Nanobody mutations against a DUF1902 domain-containing protein

The starting design was a 126-residue nanobody (VHH) that met its target, a DUF1902 domain-containing protein, with its three CDR loops and part of its framework. Nothing was measured: all structures and outcomes here were computed predictions.

Target: MERLVNIHIEKLSEGLYLATSEEVPGLVAQGRTVAEAVEIARDVIRKLLEAREERQNTAVKFLPLPNSFDYSLIIGS

Starting design: QVQLVESGGGLVQAGGSLRLSCAASGNIYKNNIMGWYRQTPGSQRELVATILRVDGDFAGNTNYVDSVKGRFTISGDNAKNTVYLQMSSLKPEDTAVYYCNLIQRDPYRPETYRYWGQGTQVTVSS

Structure prediction before any mutation:
């Protein structure tokens, strides 16, 4: 089942992109592009959720996908 | 609070090697990014290498600036909260002050913290 996780992206003064999330406590991920930072964040989130659900025997709640929504796509130049 | 202490800098001839260390102490969370940046006078700090720490382990992704790929390796010691930068095949253009950096986010508050060390000088003579 796919789940929604909101990510905050910040470009640092050194040119790297930092990904954080209020929904995944303590998440930090960093990449040289937004796409890389997001891919690393996705991998970290999946690992953290698997560990928490396995350990706590409690489903972590995120928003389900709505039946209809707008999606912003980042494309390279 | 977090303190970062760099060591291992110095003078070395071109082609030589150095190993930098950065020991982190204080309130270190299990998820963070540690790394090395460098700066020459009149320029902005630039990326050298970073390493991701997930759930206490330095086993995550690394990033390198292109000019150091194949020559520099970043690694970490989980027990010591320490990262290392192994520098090989050093060139005069690697001469700079090298700064350790740590980025972490409070797991209970919407606060992201960035910490910098005092820097360690690396000088590569031709």

Numbering runs sequentially along each chain and follows no antibody scheme. The binder's Ile33 (CDR1) lay across target Val28, Ala29 and Gln30, while Val54 (CDR2) and framework Asn61 rested on the helical residues Val44 and Ile40. In CDR3, Ile103 met target Leu18, Arg105 met Thr20 and Gly26, Pro107 met Pro25, and Arg114 met Leu12. Framework Tyr37, Leu47 and Trp116 covered target Glu14 and Leu16, and Asp66 formed a salt bridge with target Arg32. Each variant was made from, and compared with, the best design so far, called the working design.

Variant 1. For Ile33Met, in CDR1, the predicted verdict was a greatly impaired binder. Methionine kept target Ala29 but let go of Val28 and Gln30. Binder Ile103 picked those up, while Tyr37, Leu47 and Val54 lost contacts. The flexible, unbranched side chain seemed to seat the whole nanobody differently.

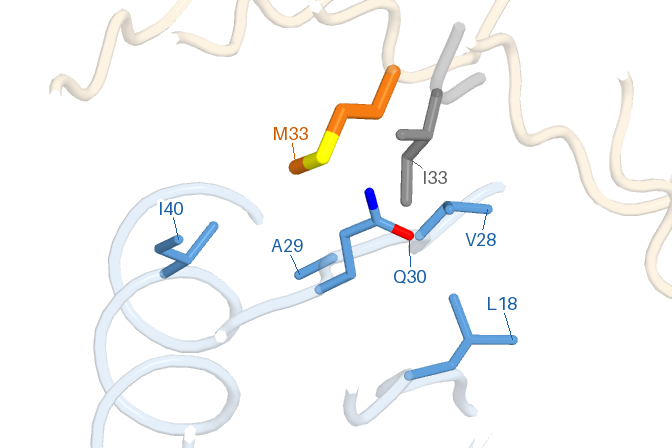
Ile33Met beside target Val28, Ala29 and Gln30, with the old side chain gray, the new one orange and target residues blue. These views use one predicted model apiece and draw its polar contacts as dashes; the text follows the consensus of the predictions, so the two can differ.

Variant 2. Ile33Phe came out as a large loss for predicted binding. The ring reached target Val28, Ala29 and Gln30 just as isoleucine had, but the salt bridge from binder Asp66 to target Arg32 disappeared. Its bulk may have disturbed the fit farther away.

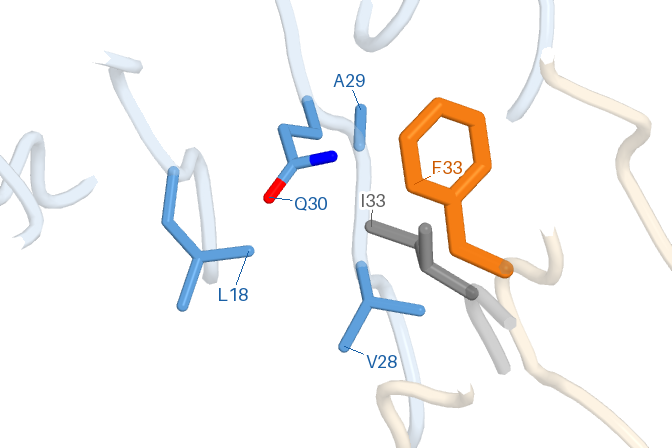
Ile33Phe with target Leu18, Val28, Ala29 and Gln30.

Variant 3. Asp55Leu, in CDR2, was predicted to give a better binder. Aspartate had only grazed Leu48 on the target helix, whereas leucine settled against it. A nonpolar partner presumably suited that hydrophobic surface better than a carboxylate, which is costly to strip of water. The mutation entered the working design.

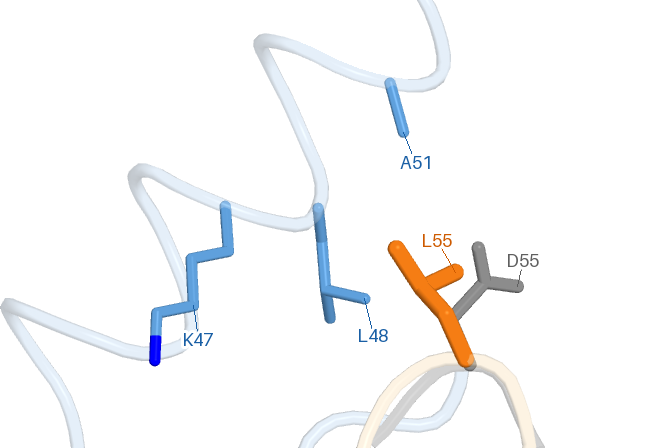
Asp55Leu with target Lys47, Leu48 and Ala51.

Variant 4. The binder with Lys30Arg and Asn32Phe in CDR1 and Tyr108Val in CDR3 was modelled as comparable to the working design, which stayed unchanged. Positions 30 and 108 had no lasting target contact before or after, and position 32 only brushed target Val28. These side chains probably lay too far out to matter much.

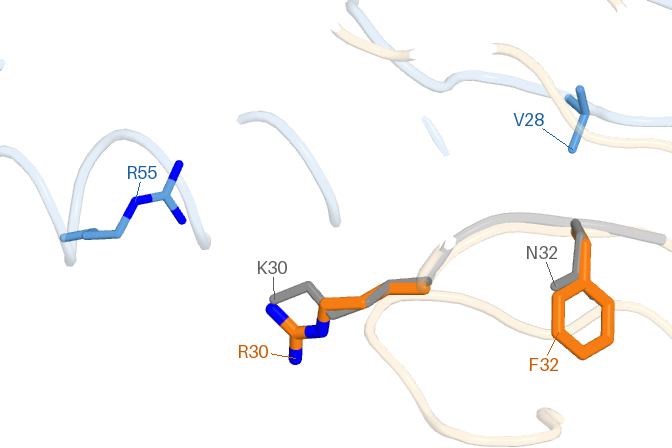
Asn32Phe and Lys30Arg with target Val28 and Arg55.

Variant 5. The computed verdict on Ile103Tyr, in CDR3, was a severely impaired binder. Isoleucine had rested on target Leu18, but the longer tyrosine met Leu12 instead. Binder Arg105 also lost a salt bridge that it made to target Glu22 in the working design. The ring probably did not fit over Leu18 and displaced the loop.

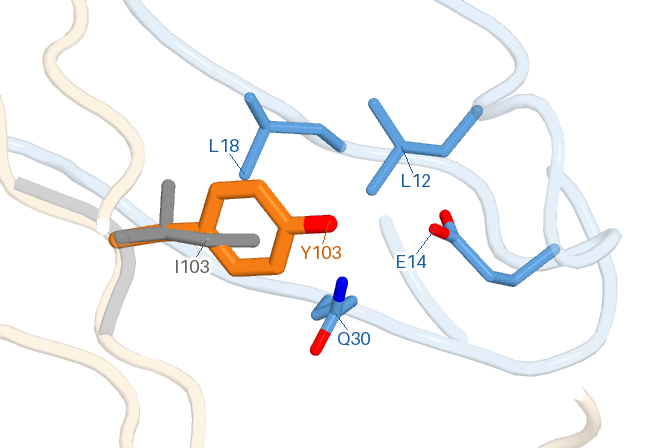
Ile103Tyr with target Leu12, Glu14, Leu18 and Gln30.

Variant 6. Ile33Ser, Arg105Pro and Pro107Asn together amounted to a predicted loss for binding. Serine traded isoleucine's nonpolar contacts for a hydrogen bond to target Gln30. Pro105 lay against Gly26 and Val28, giving up Thr20 and the Glu22 salt bridge, and Asn107 only skimmed Pro25 and Gly26. New contacts from binder Asn31, Leu52 and Pro110 apparently did not compensate, and no single mutation could be blamed.

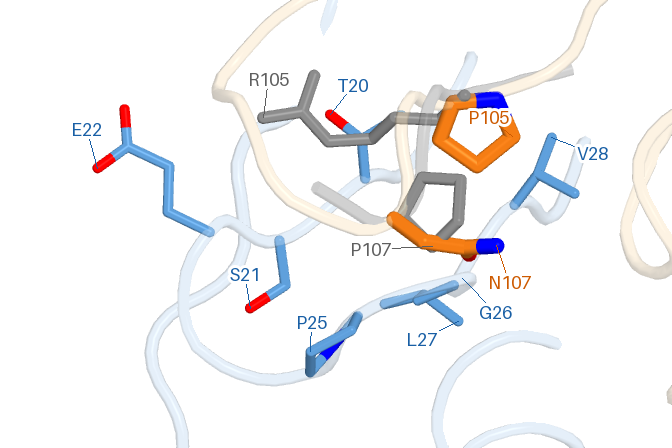
Arg105Pro and Pro107Asn with target Thr20, Glu22, Pro25, Gly26 and Val28.

Variant 7. Arg105Phe was expected to make a worse binder. The CDR3 ring kept target Thr20 and added Ser21, but could not pair with Glu22. Binder Tyr37, Arg114 and Trp116 all left target Glu14, with Arg114 moving its salt bridge to Glu10. The cost may have come from this wider shift as well as the missing charge.

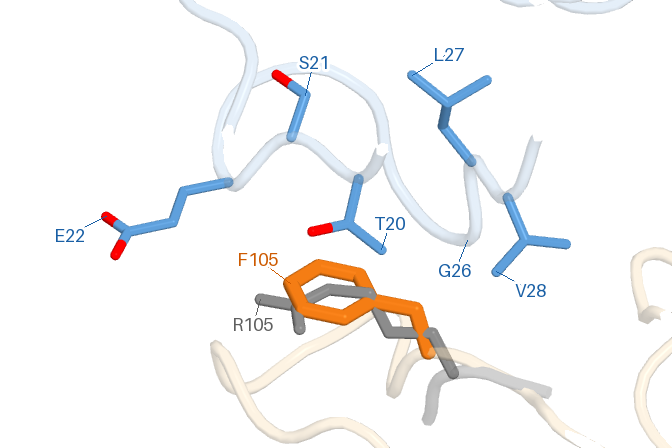
Arg105Phe with target Thr20, Ser21 and Glu22.

Variant 8. With Ile33Thr, the binder was modelled as weaker than the working design. Threonine touched and hydrogen-bonded to target Gln30 but no longer covered Val28 or Ala29, and binder Arg114 lost its salt bridge to Glu14. Although branched like isoleucine, threonine was probably too short and polar for this strand.

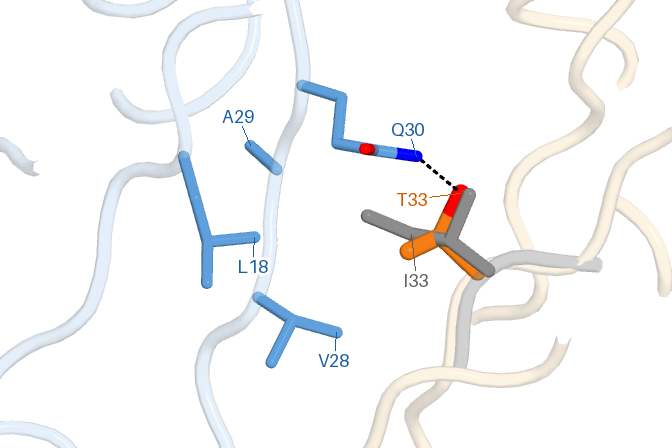
Ile33Thr with target Val28, Ala29 and Gln30.

Variant 9. For Val54Asp, in CDR2, the prediction was a heavily impaired binder. Valine had sat against target Val44 and Lys47. Aspartate formed a salt bridge with Lys47 but left Val44, and binder Pro107 came off Pro25. The ion pair seemed a poor substitute for a close nonpolar fit.

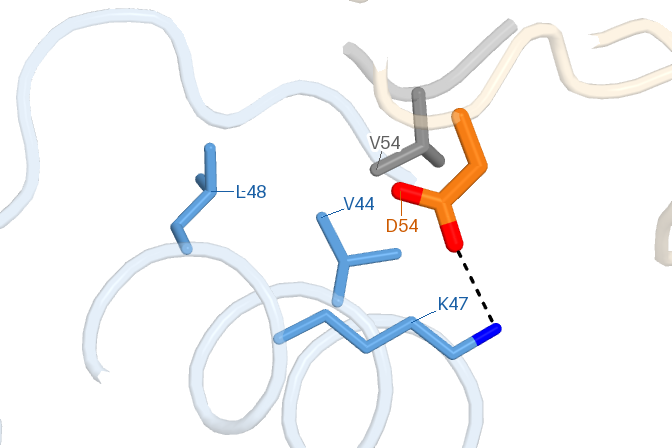
Val54Asp with target Val44, Lys47 and Leu48.

Variant 10. Asn32Trp, Thr50Arg and Leu55Asp jointly lowered predicted binding. Trp32 stayed at the fringe of target Val28. In CDR2, Arg50 reached much farther than threonine, hydrogen-bonding to the Gln30 backbone and pairing with Glu36, but it came close to the target's like-charged Arg32. Binder Asp55 exchanged the Leu48 contact for a salt bridge with target Arg55. That exchange reversed variant 3 and probably contributed, leaving the effect of Arg50 unresolved.

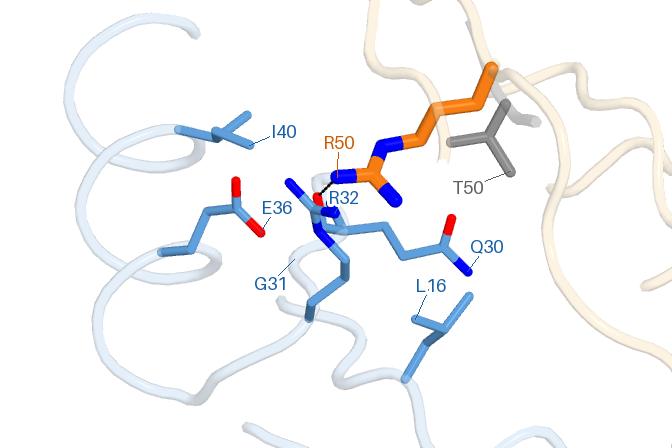
Thr50Arg with target Gln30, Arg32 and Glu36.

Variant 11. Leu52Trp, in CDR2, was predicted to give a far worse binder. Leucine had sat loosely near target Val28, Ile40 and Val44. Tryptophan hydrogen-bonded to the Val28 backbone and pressed against Ala29, Gln30 and Ile40. These added contacts did not explain the result, though the rigid indole may have been too big for the space between strand and helix.

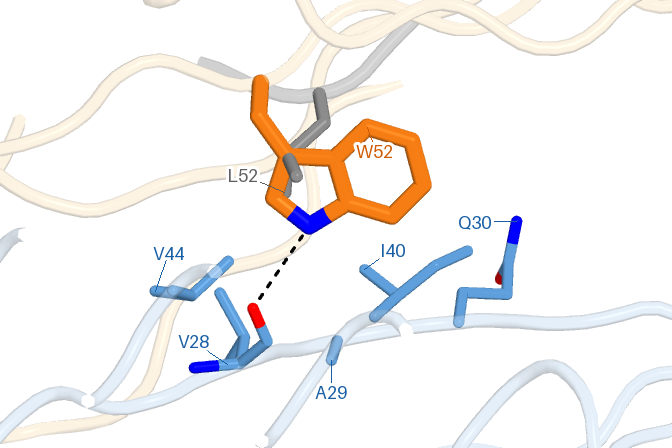
Leu52Trp with target Val28, Ala29, Gln30, Ile40 and Val44.

Variant 12. The binder carrying Ile103Val, Arg105Gly and Pro107Leu in CDR3 was computed to be weaker than the working design. Valine retained target Leu18, but glycine gave up Thr20 and Glu22, and leucine made only glancing contact with Pro25 and Gly26. Adding a glycine while removing a proline may also have loosened the loop. The individual effects were not separated.

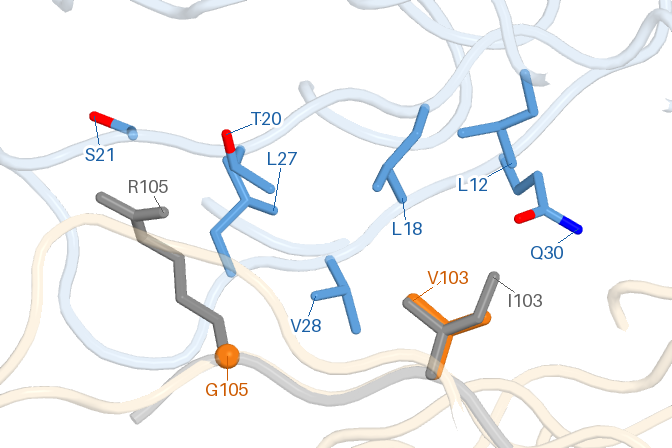
Arg105Gly and Ile103Val with target Leu18, Thr20 and Val28.

Variant 13. Ile33Phe, now in the design containing Leu55, drew a predicted verdict of a much impaired binder. The ring kept target Val28, Ala29 and Gln30 and also reached Ile40, while binder Asn61 and Asn63 gained hydrogen bonds to Lys47 and Glu36. The contacts offered no explanation, but the agreement with variant 2 suggested a mismatch in shape.

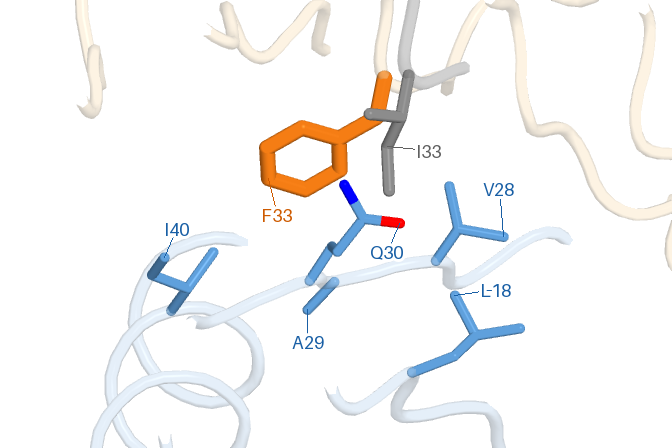
Ile33Phe with target Val28, Ala29, Gln30 and Ile40.

Variant 14. Ile33Val, Pro107Ile and Pro110Gly added up to a large loss in modelled binding. Val33 held only target Gln30, Ile107 stayed on Pro25, and Gly110 lost proline's faint contact with Glu22. The salt bridge from binder Arg105 to Glu22 also broke. The shorter side chain at 33, a CDR3 freed of its prolines, or both could have been responsible.

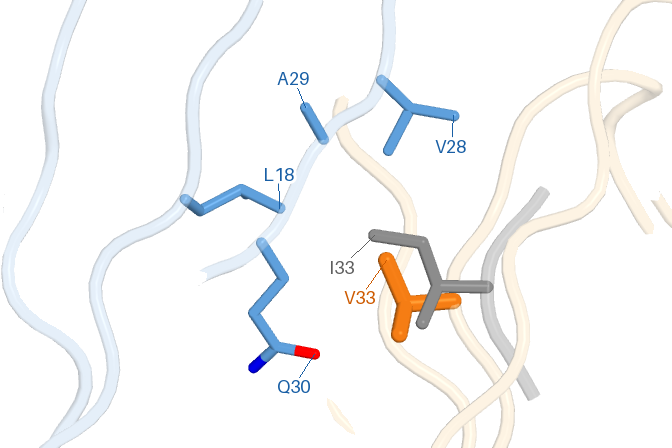
Ile33Val with target Val28, Ala29 and Gln30.

Variant 15. Gln104Leu, in CDR3, was expected to be a worse binder. Both side chains did little more than brush target Val28, so local contacts did not account for the difference. Neighbouring Arg105 lost its salt bridge to target Glu22, hinting that the glutamine helped shape the loop.

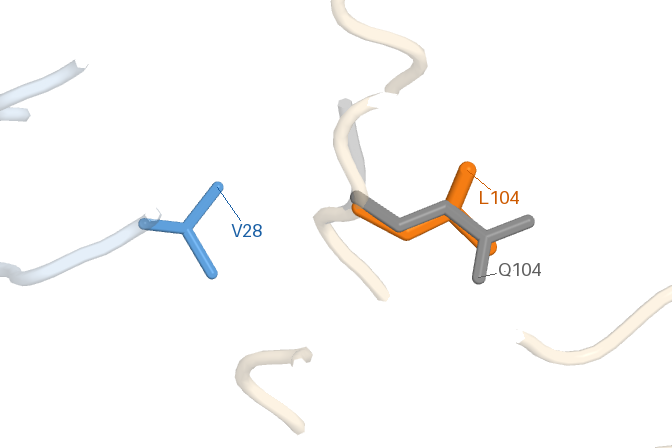
Gln104Leu with target Val28.

Variant 16. The binder with Val54Phe was predicted to be far weaker than the working design. Phenylalanine kept target Val44 and Lys47 and added Leu48, so lost contacts were not the cause. Read alongside Val54Asp, the result suggested that this position needed a side chain both small and nonpolar.

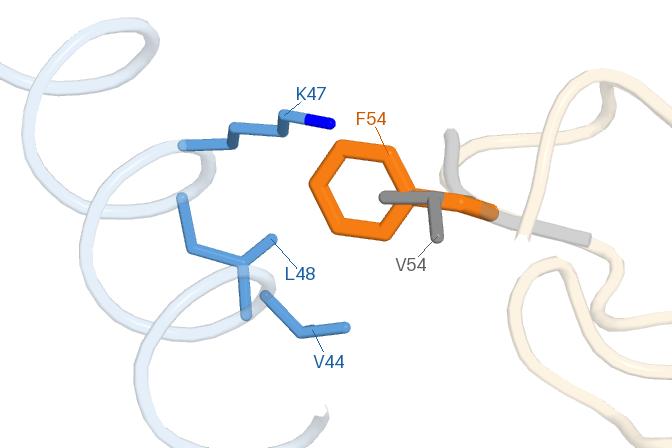
Val54Phe with target Val44, Lys47 and Leu48.

Variant 17. For Asn31Ile, Leu52Gln and Arg114Phe together, the computed verdict was an improved binder. In CDR1, Ile31 turned asparagine's marginal contacts into close ones with target Gly26, Leu27, Val44 and Leu48, a largely nonpolar patch. Gln52 hydrogen-bonded to the Val28 backbone and lay against Ile40 and Val44. Phe114 kept Leu12 while giving up the Glu14 salt bridge, and binder Asn61 gained a hydrogen bond to Asp43. All three mutations entered the working design, although this variant could not apportion the credit.

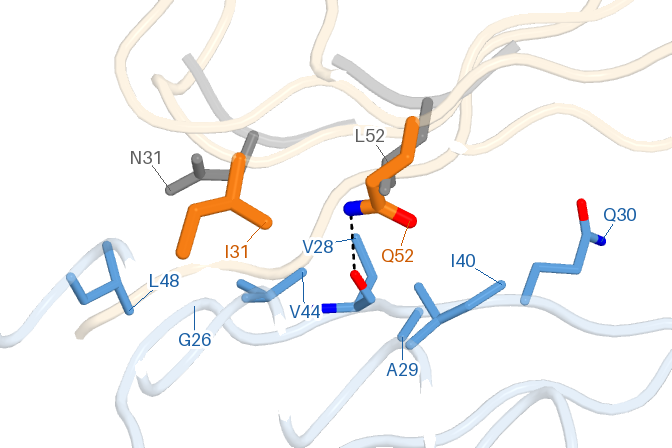
Asn31Ile and Leu52Gln with target Gly26, Val28, Ile40, Val44 and Leu48.

Variant 18. The reversion Gln52Leu was a loss for predicted binding. Leucine could not hydrogen-bond to the target's Val28 backbone and sat only loosely by Ile40 and Val44, while binder Ile31 slipped off Leu27 and Val44. This isolated a benefit from glutamine. Since tryptophan had made a similar bond and fared badly, the site seemed to want a donor on a slender side chain.

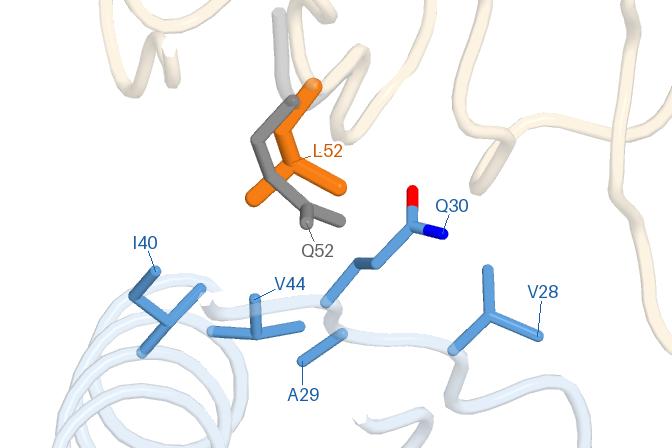
Gln52Leu with target Val28, Ile40 and Val44.

Variant 19. Ile33Asp was modelled as a far worse binder. Aspartate touched target Gln30 and hydrogen-bonded to its backbone but abandoned Val28 and Ala29, and binder Ile31 lost Leu27 and Val44. A short, charged group probably could not stand in for isoleucine's nonpolar cover of the strand.

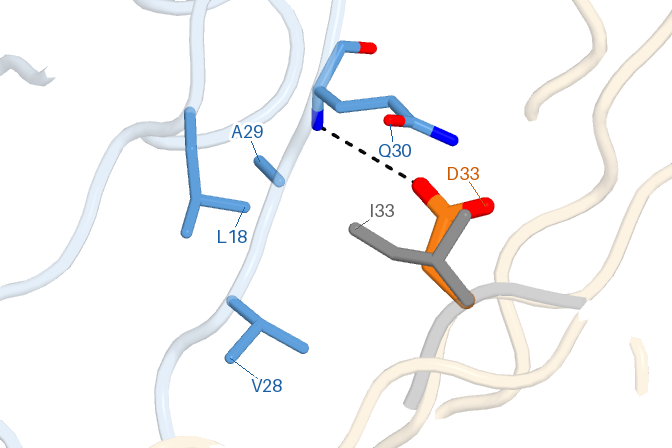
Ile33Asp with target Val28, Ala29 and Gln30.

The best design overall was variant 17, which differed from the start by Asn31Ile, Leu52Gln, Asp55Leu and Arg114Phe. It was predicted to bind far better than the starting design, and its interface was modelled with confidence.

Final design: QVQLVESGGGLVQAGGSLRLSCAASGNIYKINIMGWYRQTPGSQRELVATIQRVLGDFAGNTNYVDSVKGRFTISGDNAKNTVYLQMSSLKPEDTAVYYCNLIQRDPYRPETYFYWGQGTQVTVSS

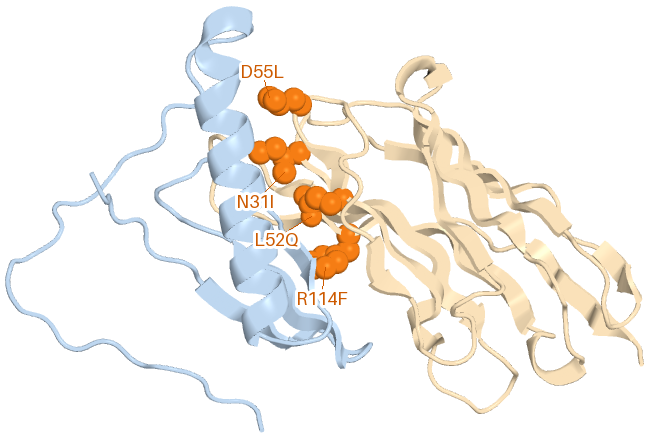
The final complex, with the target pale blue, the binder pale orange and side chains that differ from the start shown as orange spheres.

Against this target, the predictions favored closely fitting aliphatic side chains at the centre of the interface. Binder position 33 wanted isoleucine across target Val28, Ala29 and Gln30, and every variant that replaced it fared worse. Along the target helix, they favored a small valine at binder position 54 against Val44 and a leucine at 55 against Leu48. Between strand and helix, glutamine at 52 supplied a hydrogen bond to the Val28 backbone. Binder Ile31 and Phe114 belonged to the best design but were never tested singly.

In CDR3, the predictions favored keeping Ile103 on target Leu18, Gln104 beside it and Arg105 on Thr20. Pro107 on target Pro25 also seemed worth keeping, though it was changed only in combination. The framework contacts with target Glu14, Leu16 and Arg32 completed the interface but were not tested by mutation.

The main things to avoid were aromatic rings at binder positions 33, 52, 54, 103 and 105, and short polar or acidic side chains at 33, 54 and 55. Extra contacts alone did not improve predicted binding, and neither did hydrogen bonds or salt bridges gained at the expense of a snug nonpolar fit.